Designing a minibinder against a bacterial DUF3105 protein

The target is a bacterial protein containing a DUF3105 domain, and the sequence used here may cover just one domain.

Target sequence: MERDAGHERGSMLVQYNCRSYECGEDLVDKLTAVVSSYPPQVYLAPYPTMDAKIALAAPGKLLLLKAFDEDKIRGFIDANMDR

The binder is a helical miniprotein of 94 residues.

Starting design: QEEEALFNFVINGLLFYLESKDEKSQRDAMKVYLRIFKELLKEYMSEEIVDKLDDEILIDAFRELMRRNGSSPSDFTDPKEFIEKLTEVILESQ

Modelled complex:
């Protein structure tokens, strides 16, 4: 039986690049707090080579952000959770 | 719609995680990237073919393609060309 990680409906990535961009002391903590309020198929991971500070990716969808914006982040996650 | 931007973002993300030594983060992130990537492939390949692709076969083909091209993330800006080359590698591995 093959592993099913990534096969769950609503799997997506919330990502940050704190190598190329200034994240301050709390960006990762704030992203963690938002992601922790969702089921485990919403993954938080670093992506230190991307051309954005914050990115959210789901099948067919990409959101790039220059700063933490809880409403936009939650809006993206909510729109893509059941896909 | 910026389909090309999403494609390049996902390809470069896969490259990053394939090169990463952090097995836990790599494994979880790679599986999500593969799901996202397979949905993108359906824009260029038959959905039936994509649905039948084994994840390990796809990963191996991706690694081989990167080996042939010198493994630079910036080298992949044309999704159609990338998919054509990836398809060649998949067929050769059969």
């Amino acid at each position: 039986m093959e592993r099913d990680a990534g096969h769950e409906r609503g799997s997506m990535l919330v990502q940050y690049n704190c190598r190329s961009y200034e994240c301050g002391e709390d960006l990762v903590d704030k992203l963690t707090a938002v992601v922790s309020s969702y089921p485990p198929q919403v993954y938080l991971a670093p992506y230190p080579t991307m051309d954005a500070k914050i990115a959210l990716a789901a099948p067919g969808k990409l959101l790039l952000l220059k700063a933490f914006d809880e409403d936009k982040i939650r809006g993206f996650i909510d729109a893509n959770m059941d896909r | 719609q910026e389909e090309e931007a999403l494609f390049n973002f996902v390809i470069n993300g896969l490259l990053f995680y394939l090169e990463s030594k952090d097995e836990k983060s790599q494994r979880d992130a790679m599986k999500v990237y593969l799901r996202i990537f397979k949905e993108l492939l359906k824009e260029y390949m038959s959905e039936e073919i994509v649905d039948k692709l084994d994840d390990e076969i796809l990963i191996d083909a991706f690694r081989e393609l990167m080996r042939r091209n010198g493994s630079s993330p910036s080298d992949f800006t044309d999704p159609k060309e990338f998919i054509e080359k990836l398809t060649e590698v998949i067929l050769e591995s059969q």

The site combines target strand residues, including Leu13, Gln15, Tyr43, Ala57 and Leu62, with loops bearing Tyr47, Pro48 and Pro59. The binder meets it with its first two helices. All structures here are computed, as is every verdict on whether binding rises, falls or holds. Each candidate is made from, and compared with, the best design so far, called the working design. Replacements always refer to the binder.

Candidate 1. G13E sends computed binding sharply down. The binder's Gly13, in helix 1, makes a backbone hydrogen bond to the target's Tyr47, and with glutamate there no reliable pose emerges. Glycine has no side chain, so such a close approach may leave little room for one.

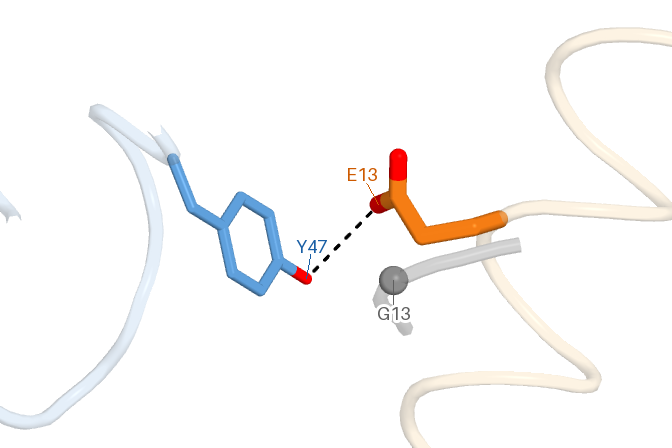
G13E beside the target's Tyr47, with the old side chain gray, the new one orange and target residues blue. Dashes in these pictures mark polar contacts in a single prediction; only those that persist from model to model count as bonds in the text.

Candidate 2. With F9Y, computed binding goes down. Phe9 in helix 1 lies against the target's Tyr47, Met50, Ala55, Ala57 and Leu62, and makes a backbone hydrogen bond to Tyr47. The tyrosine variant cannot be placed with confidence. Its only addition is a hydroxyl, which probably fits poorly in this largely nonpolar pocket.

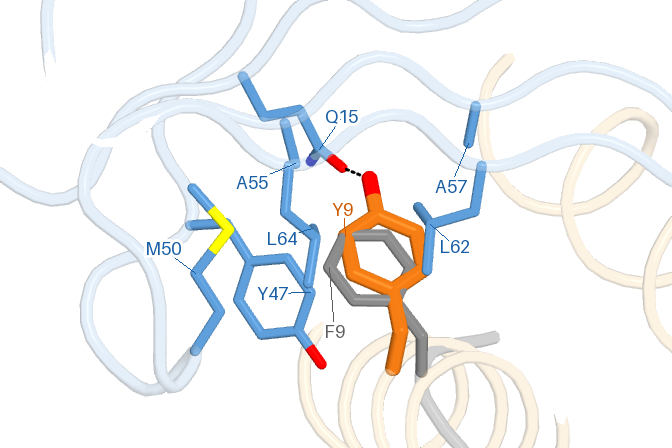
F9Y among the target's Tyr47, Met50, Ala55, Ala57 and Leu62.

Candidate 3. R35H leaves computed binding about level. Arg35 in helix 2 touches the target's Gly6 and hydrogen-bonds to the backbone of its Arg83, whereas histidine only brushes the target's His7, Glu8, Ser11 and Pro59. The arginine's contacts seem dispensable at this stage, but with nothing gained it stays.

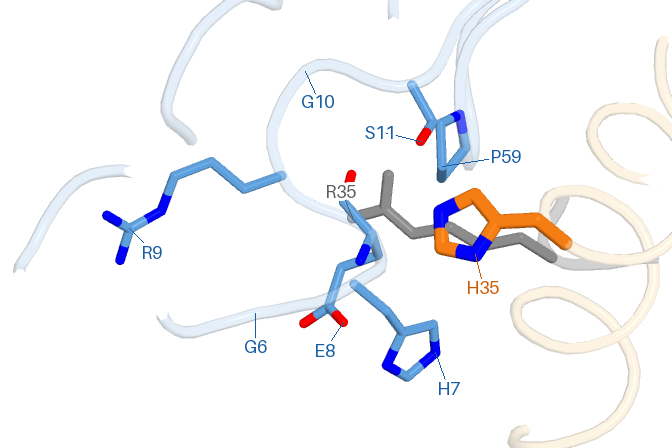
R35H near the target's Gly6, His7, Glu8, Ser11 and Pro59.

Candidate 4. Computed binding falls steeply with G13K. No dependable pose remains to show the backbone hydrogen bond to the target's Tyr47. Since opposite charges both fail at this position, crowding is a likelier cause than the sign of the charge.

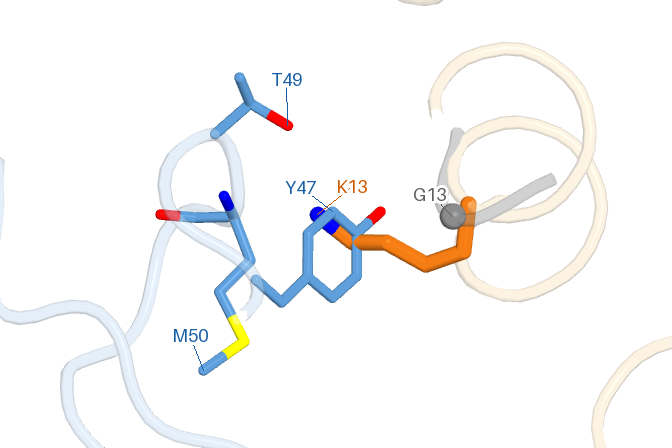
G13K laid onto the earlier design's pose, near the target's Tyr47, Thr49 and Met50.

Candidate 5. N12D/F16Y/K31R raises computed binding. In helix 1, Tyr16 keeps phenylalanine's contact with the target's Pro48 and adds Tyr47, while Asp12 grazes Tyr47 as asparagine did. Arg31 in helix 2 gives up lysine's faint contact with the target's Gly6. Elsewhere, the binder's Tyr17 and Ala29 pick up the target's Leu13. The binder's Phe9 gains Leu64 but loses Ala57 and its hydrogen bond to Tyr47. Broader packing may help, though no single replacement can be credited. This becomes the working design.

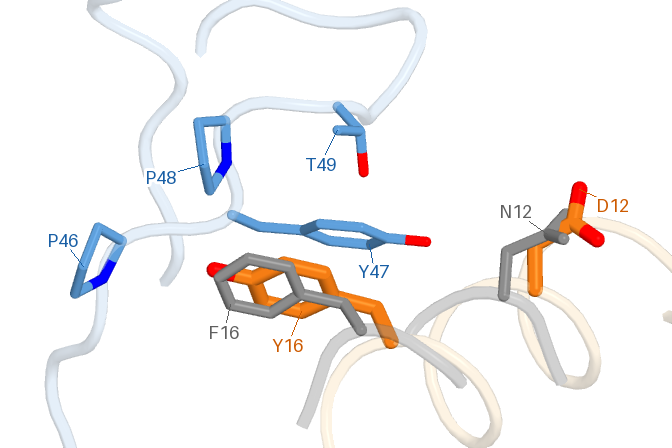
F16Y and N12D beside the target's Pro46, Tyr47, Pro48 and Thr49.

Candidate 6. L6F/I36L/K42S lowers computed binding. In helix 1, position 6 trades the target's Leu62 for its loop from Ala58 to Lys61. In helix 2, Leu36 keeps the target's Ala58 and Pro59 but lets go of Ala57, and position 42 has no lasting contact either way. The pose shifts, and the newly gained contacts with the target's Leu13 and Leu64 disappear, which may explain the decline.

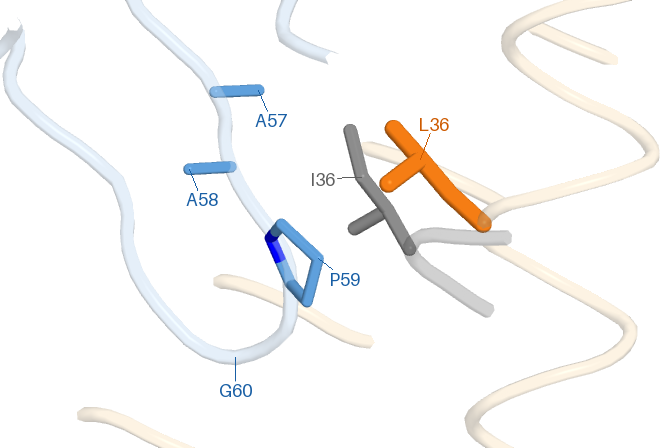
I36L against the target's Ala57, Ala58, Pro59 and Gly60.

Candidate 7. I36Q brings a large drop in computed binding. Isoleucine covers the target's Ala57, Ala58 and Pro59, and glutamine yields no trustworthy pose. These small nonpolar side chains offer an amide no hydrogen-bond partner, so burying one there is probably costly.

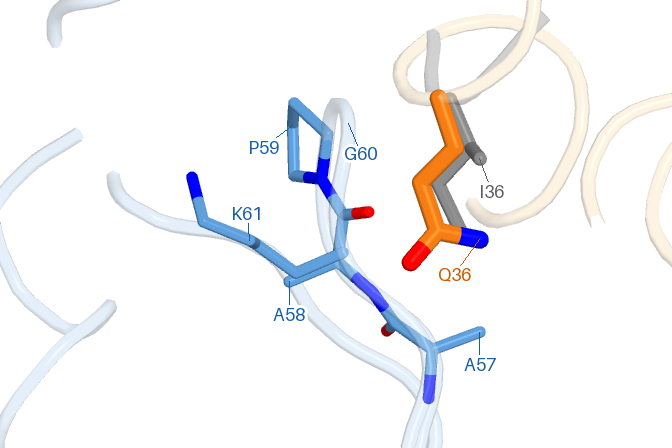
I36Q laid onto the earlier design's pose, by the target's Ala57, Ala58 and Pro59.

Candidate 8. Computed binding goes down with E39W/E47A/D51S. Trp39 in helix 2 extends glutamate's contact with the target's Pro59 to Gly60, while positions 47 and 51 in helix 3 make no sustained contact before or after. The binder's Phe9 regains its hydrogen bond to the target's Tyr47, but packing against the target's Leu64 and part of that against Leu13 are lost. The tryptophan cannot be judged apart from its companions.

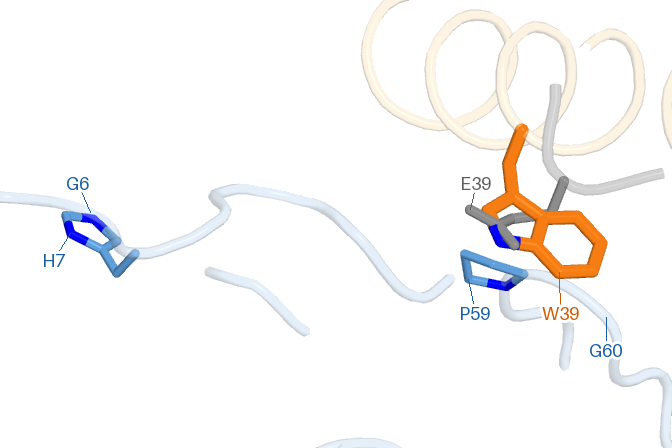
E39W next to the target's Pro59 and Gly60.

Candidate 9. A29G/I36L/E39H cuts computed binding sharply. These helix 2 positions had touched, respectively, the target's Leu13, its stretch from Ala57 to Pro59, and Pro59. The variant has no credible pose. Glycine removes a packing methyl group and tends to loosen helices, but any of the three could be responsible.

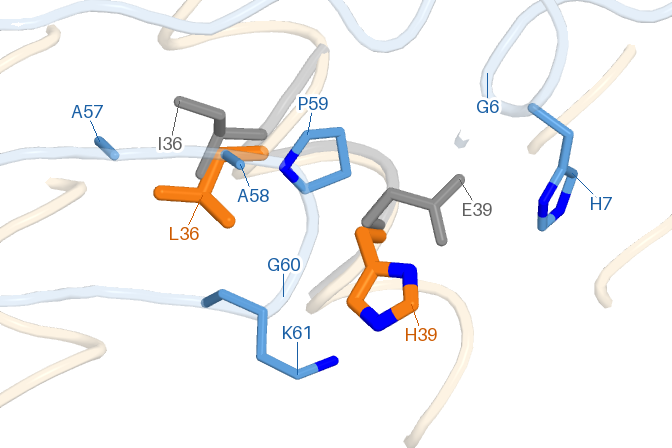
I36L and E39H laid onto the earlier design's pose, near the target's Ala57, Ala58, Pro59 and Gly60.

Candidate 10. With I36Y, computed binding falls a long way. Isoleucine's fit against the target's Ala57, Ala58 and Pro59 gives way to an uncertain pose. Tyrosine brings both a bulky ring and a polar hydroxyl, and this candidate alone cannot say which is the trouble.

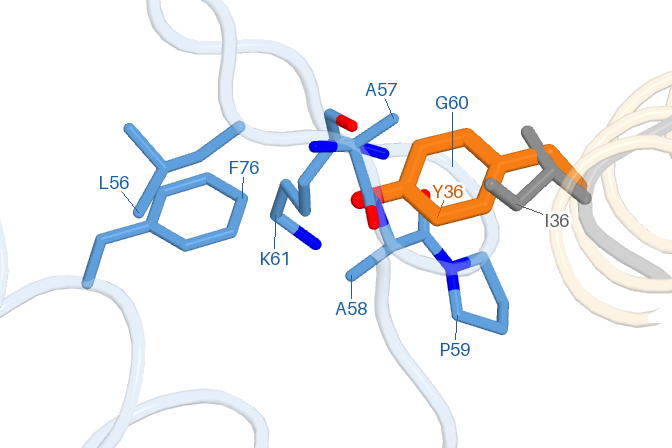
I36Y laid onto the earlier design's pose, by the target's Ala57, Ala58, Pro59 and Gly60.

Candidate 11. D51S alone takes computed binding down. Neither side chain at this helix 3 position holds a contact with the target, so the interface offers no explanation. This replacement may account for some of the decline in candidate 8.

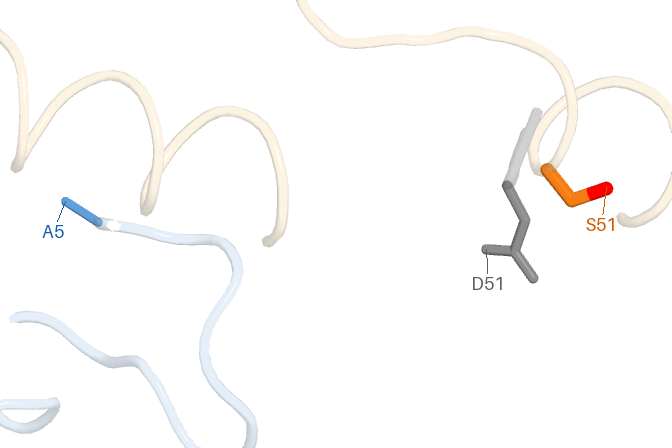
D51S with the target's Ala5.

Candidate 12. Y16W/V32I/E39D drives computed binding far down. The binder's Tyr16 had rested against the target's Tyr47 and Pro48, Val32 against Ser11, Met12 and Tyr43, and Glu39 against Pro59. No convincing pose survives. Enlarging two contact residues could crowd the interface, although the shorter acid at position 39 may also matter.

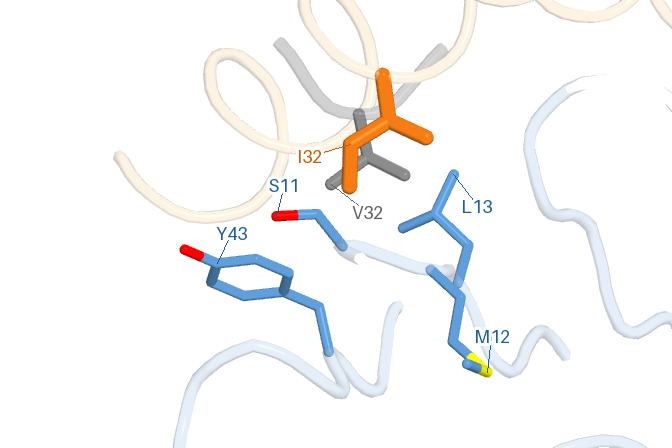
V32I among the target's Ser11, Met12, Leu13 and Tyr43.

Candidate 13. I36F lifts computed binding. Phenylalanine meets the same target residues as isoleucine, Ala57, Ala58 and Pro59, perhaps covering them better with its flat ring. The binder's Tyr16 and Tyr17 gain the target's Thr49 and Tyr47, respectively, while contacts from the binder's Leu6, Val32 and Glu39 lapse. Since a ring fits here, tyrosine's problem was probably its hydroxyl. The working design now includes Phe36.

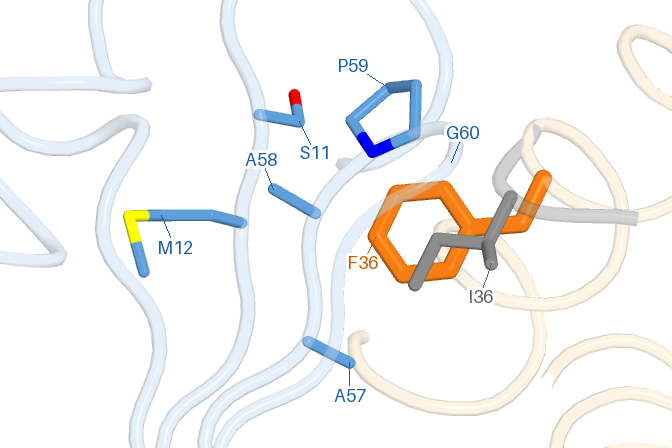
I36F over the target's Ala57, Ala58 and Pro59.

Candidate 14. Computed binding drops heavily with K24E. Lys24 in helix 2 has no persistent target contact, yet the glutamate variant lacks a reliable pose. Contacts do not explain this, though reversing a charge could disturb the binder's own structure or its longer-range electrostatics.

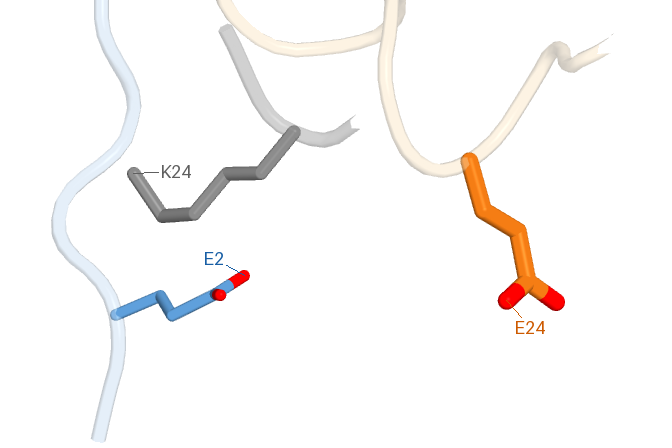
K24E laid onto the earlier design's pose, with the target's Glu2.

Candidate 15. Q26F sends computed binding up. Gln26 in helix 2 touches the target's Pro46, whereas phenylalanine makes no regular contact, so the benefit appears indirect. The binder's Tyr17 gains a hydrogen bond to the target's Gln15, and Phe9 gains packing against Gln15 and a backbone hydrogen bond to Tyr47. In exchange, the binder's Asp12 and Tyr16 lose contacts with Tyr47, and Tyr17 leaves the target's Leu13. Phe26 is carried forward.

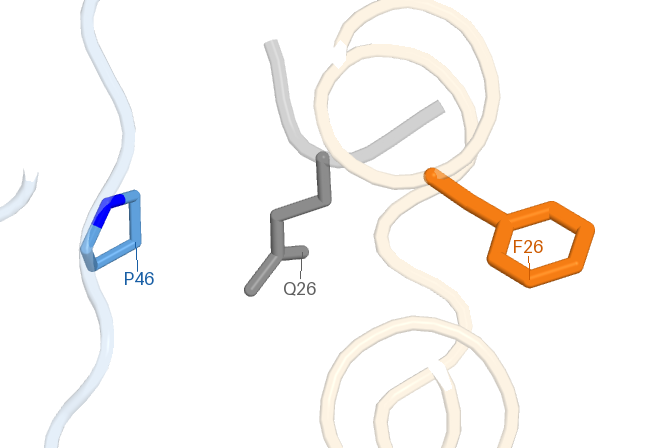
Q26F near the target's Pro46.

Candidate 16. With A5Q/E23P/Y33Q, computed binding goes up. Tyr33 in helix 2 had lain against the target's Leu13 and Ala57. Glutamine instead hydrogen-bonds to the target's Gln15, pairing amide with amide. Gln5 in helix 1 just reaches the target's Leu64, and position 23 remains out of steady contact. The binder's Phe26 now meets the target's Pro46 as Tyr17 stops packing there, Arg35 hydrogen-bonds to Ser11, and Phe36 adds Met12. The new polar pairing is a plausible contributor, but it is not tested alone. All three replacements join the working design.

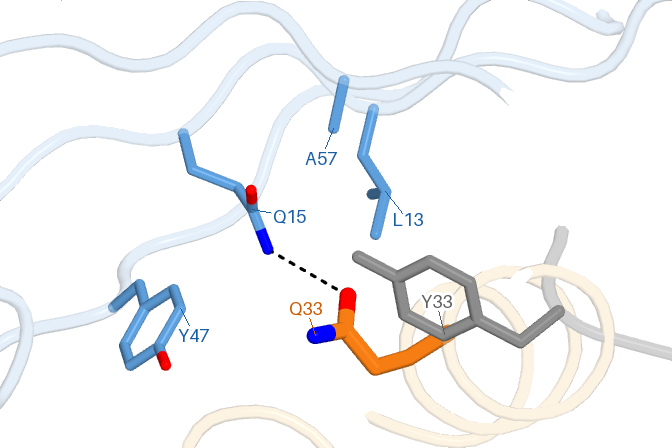
Y33Q among the target's Leu13, Gln15, Tyr47 and Ala57.

Candidate 17. A29V/F36Q/L40A pulls computed binding steeply down. Val29 packs more firmly than alanine against the target's Leu13 and Ala45, and position 40 has no consistent contact either way. Gln36 keeps the target's Ala57, Ala58 and Pro59 but loses Met12 and Leu13. The hydrogen bonds from the binder's Gln33 and Arg35 also vanish. Candidate 7 makes glutamine at position 36 the leading suspect, without clearing the other two.

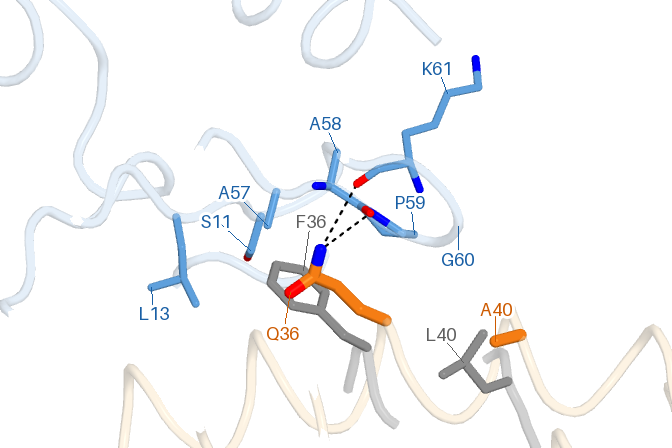
F36Q and L40A near the target's Leu13, Ala57, Ala58 and Pro59.

The best design overall is candidate 16, which carries A5Q/N12D/F16Y/E23P/Q26F/K31R/Y33Q/I36F. Its computed binding is far above that of the start, and its interface is predicted with confidence.

Final design: QEEEQLFNFVIDGLLYYLESKDPKSFRDAMRVQLRFFKELLKEYMSEEIVDKLDDEILIDAFRELMRRNGSSPSDFTDPKEFIEKLTEVILESQ

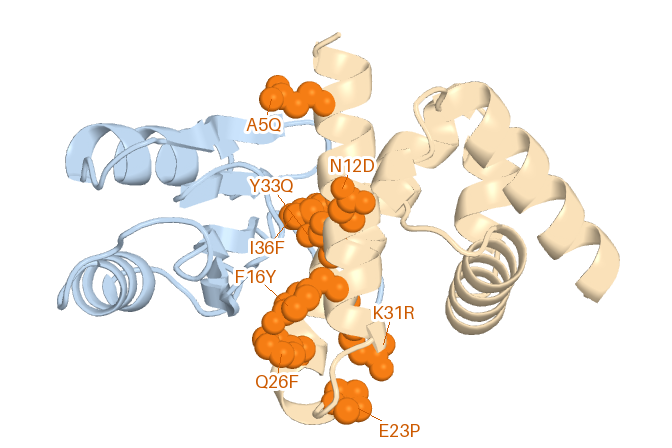
The final complex, with the target pale blue, the binder pale orange and side chains that differ from the start as orange spheres.

The predictions favor two nonpolar anchors on the binder: Phe9 in the pocket formed by the target's Tyr47, Met50, Ala55 and Leu62, and Phe36 across the target's Met12, Leu13 and Ala57 to Pro59. Between them, they favor glycine at binder position 13, where the backbone bonds to the target's Tyr47.

The best model surrounds these with further packing, whose individual contributions are less certain. The binder's Leu6 meets the target's Gly60 and Leu62, its aromatic Tyr16 and Phe26 meet Pro48 and Pro46, and its compact Val32 meets Ser11, Leu13 and Tyr43. Polar groups sit where they have partners: the binder's Tyr17 and Gln33 hydrogen-bond to the target's Gln15, and its Arg35 bonds to Ser11 and forms a salt bridge with Glu8.

The predictions argue against a hydroxyl on either anchor, glutamine at binder position 36, and long charged side chains at 13. They also favor keeping the binder's Lys24 and Asp51, since the replacements tried there lower computed binding even though neither residue steadily touches the target.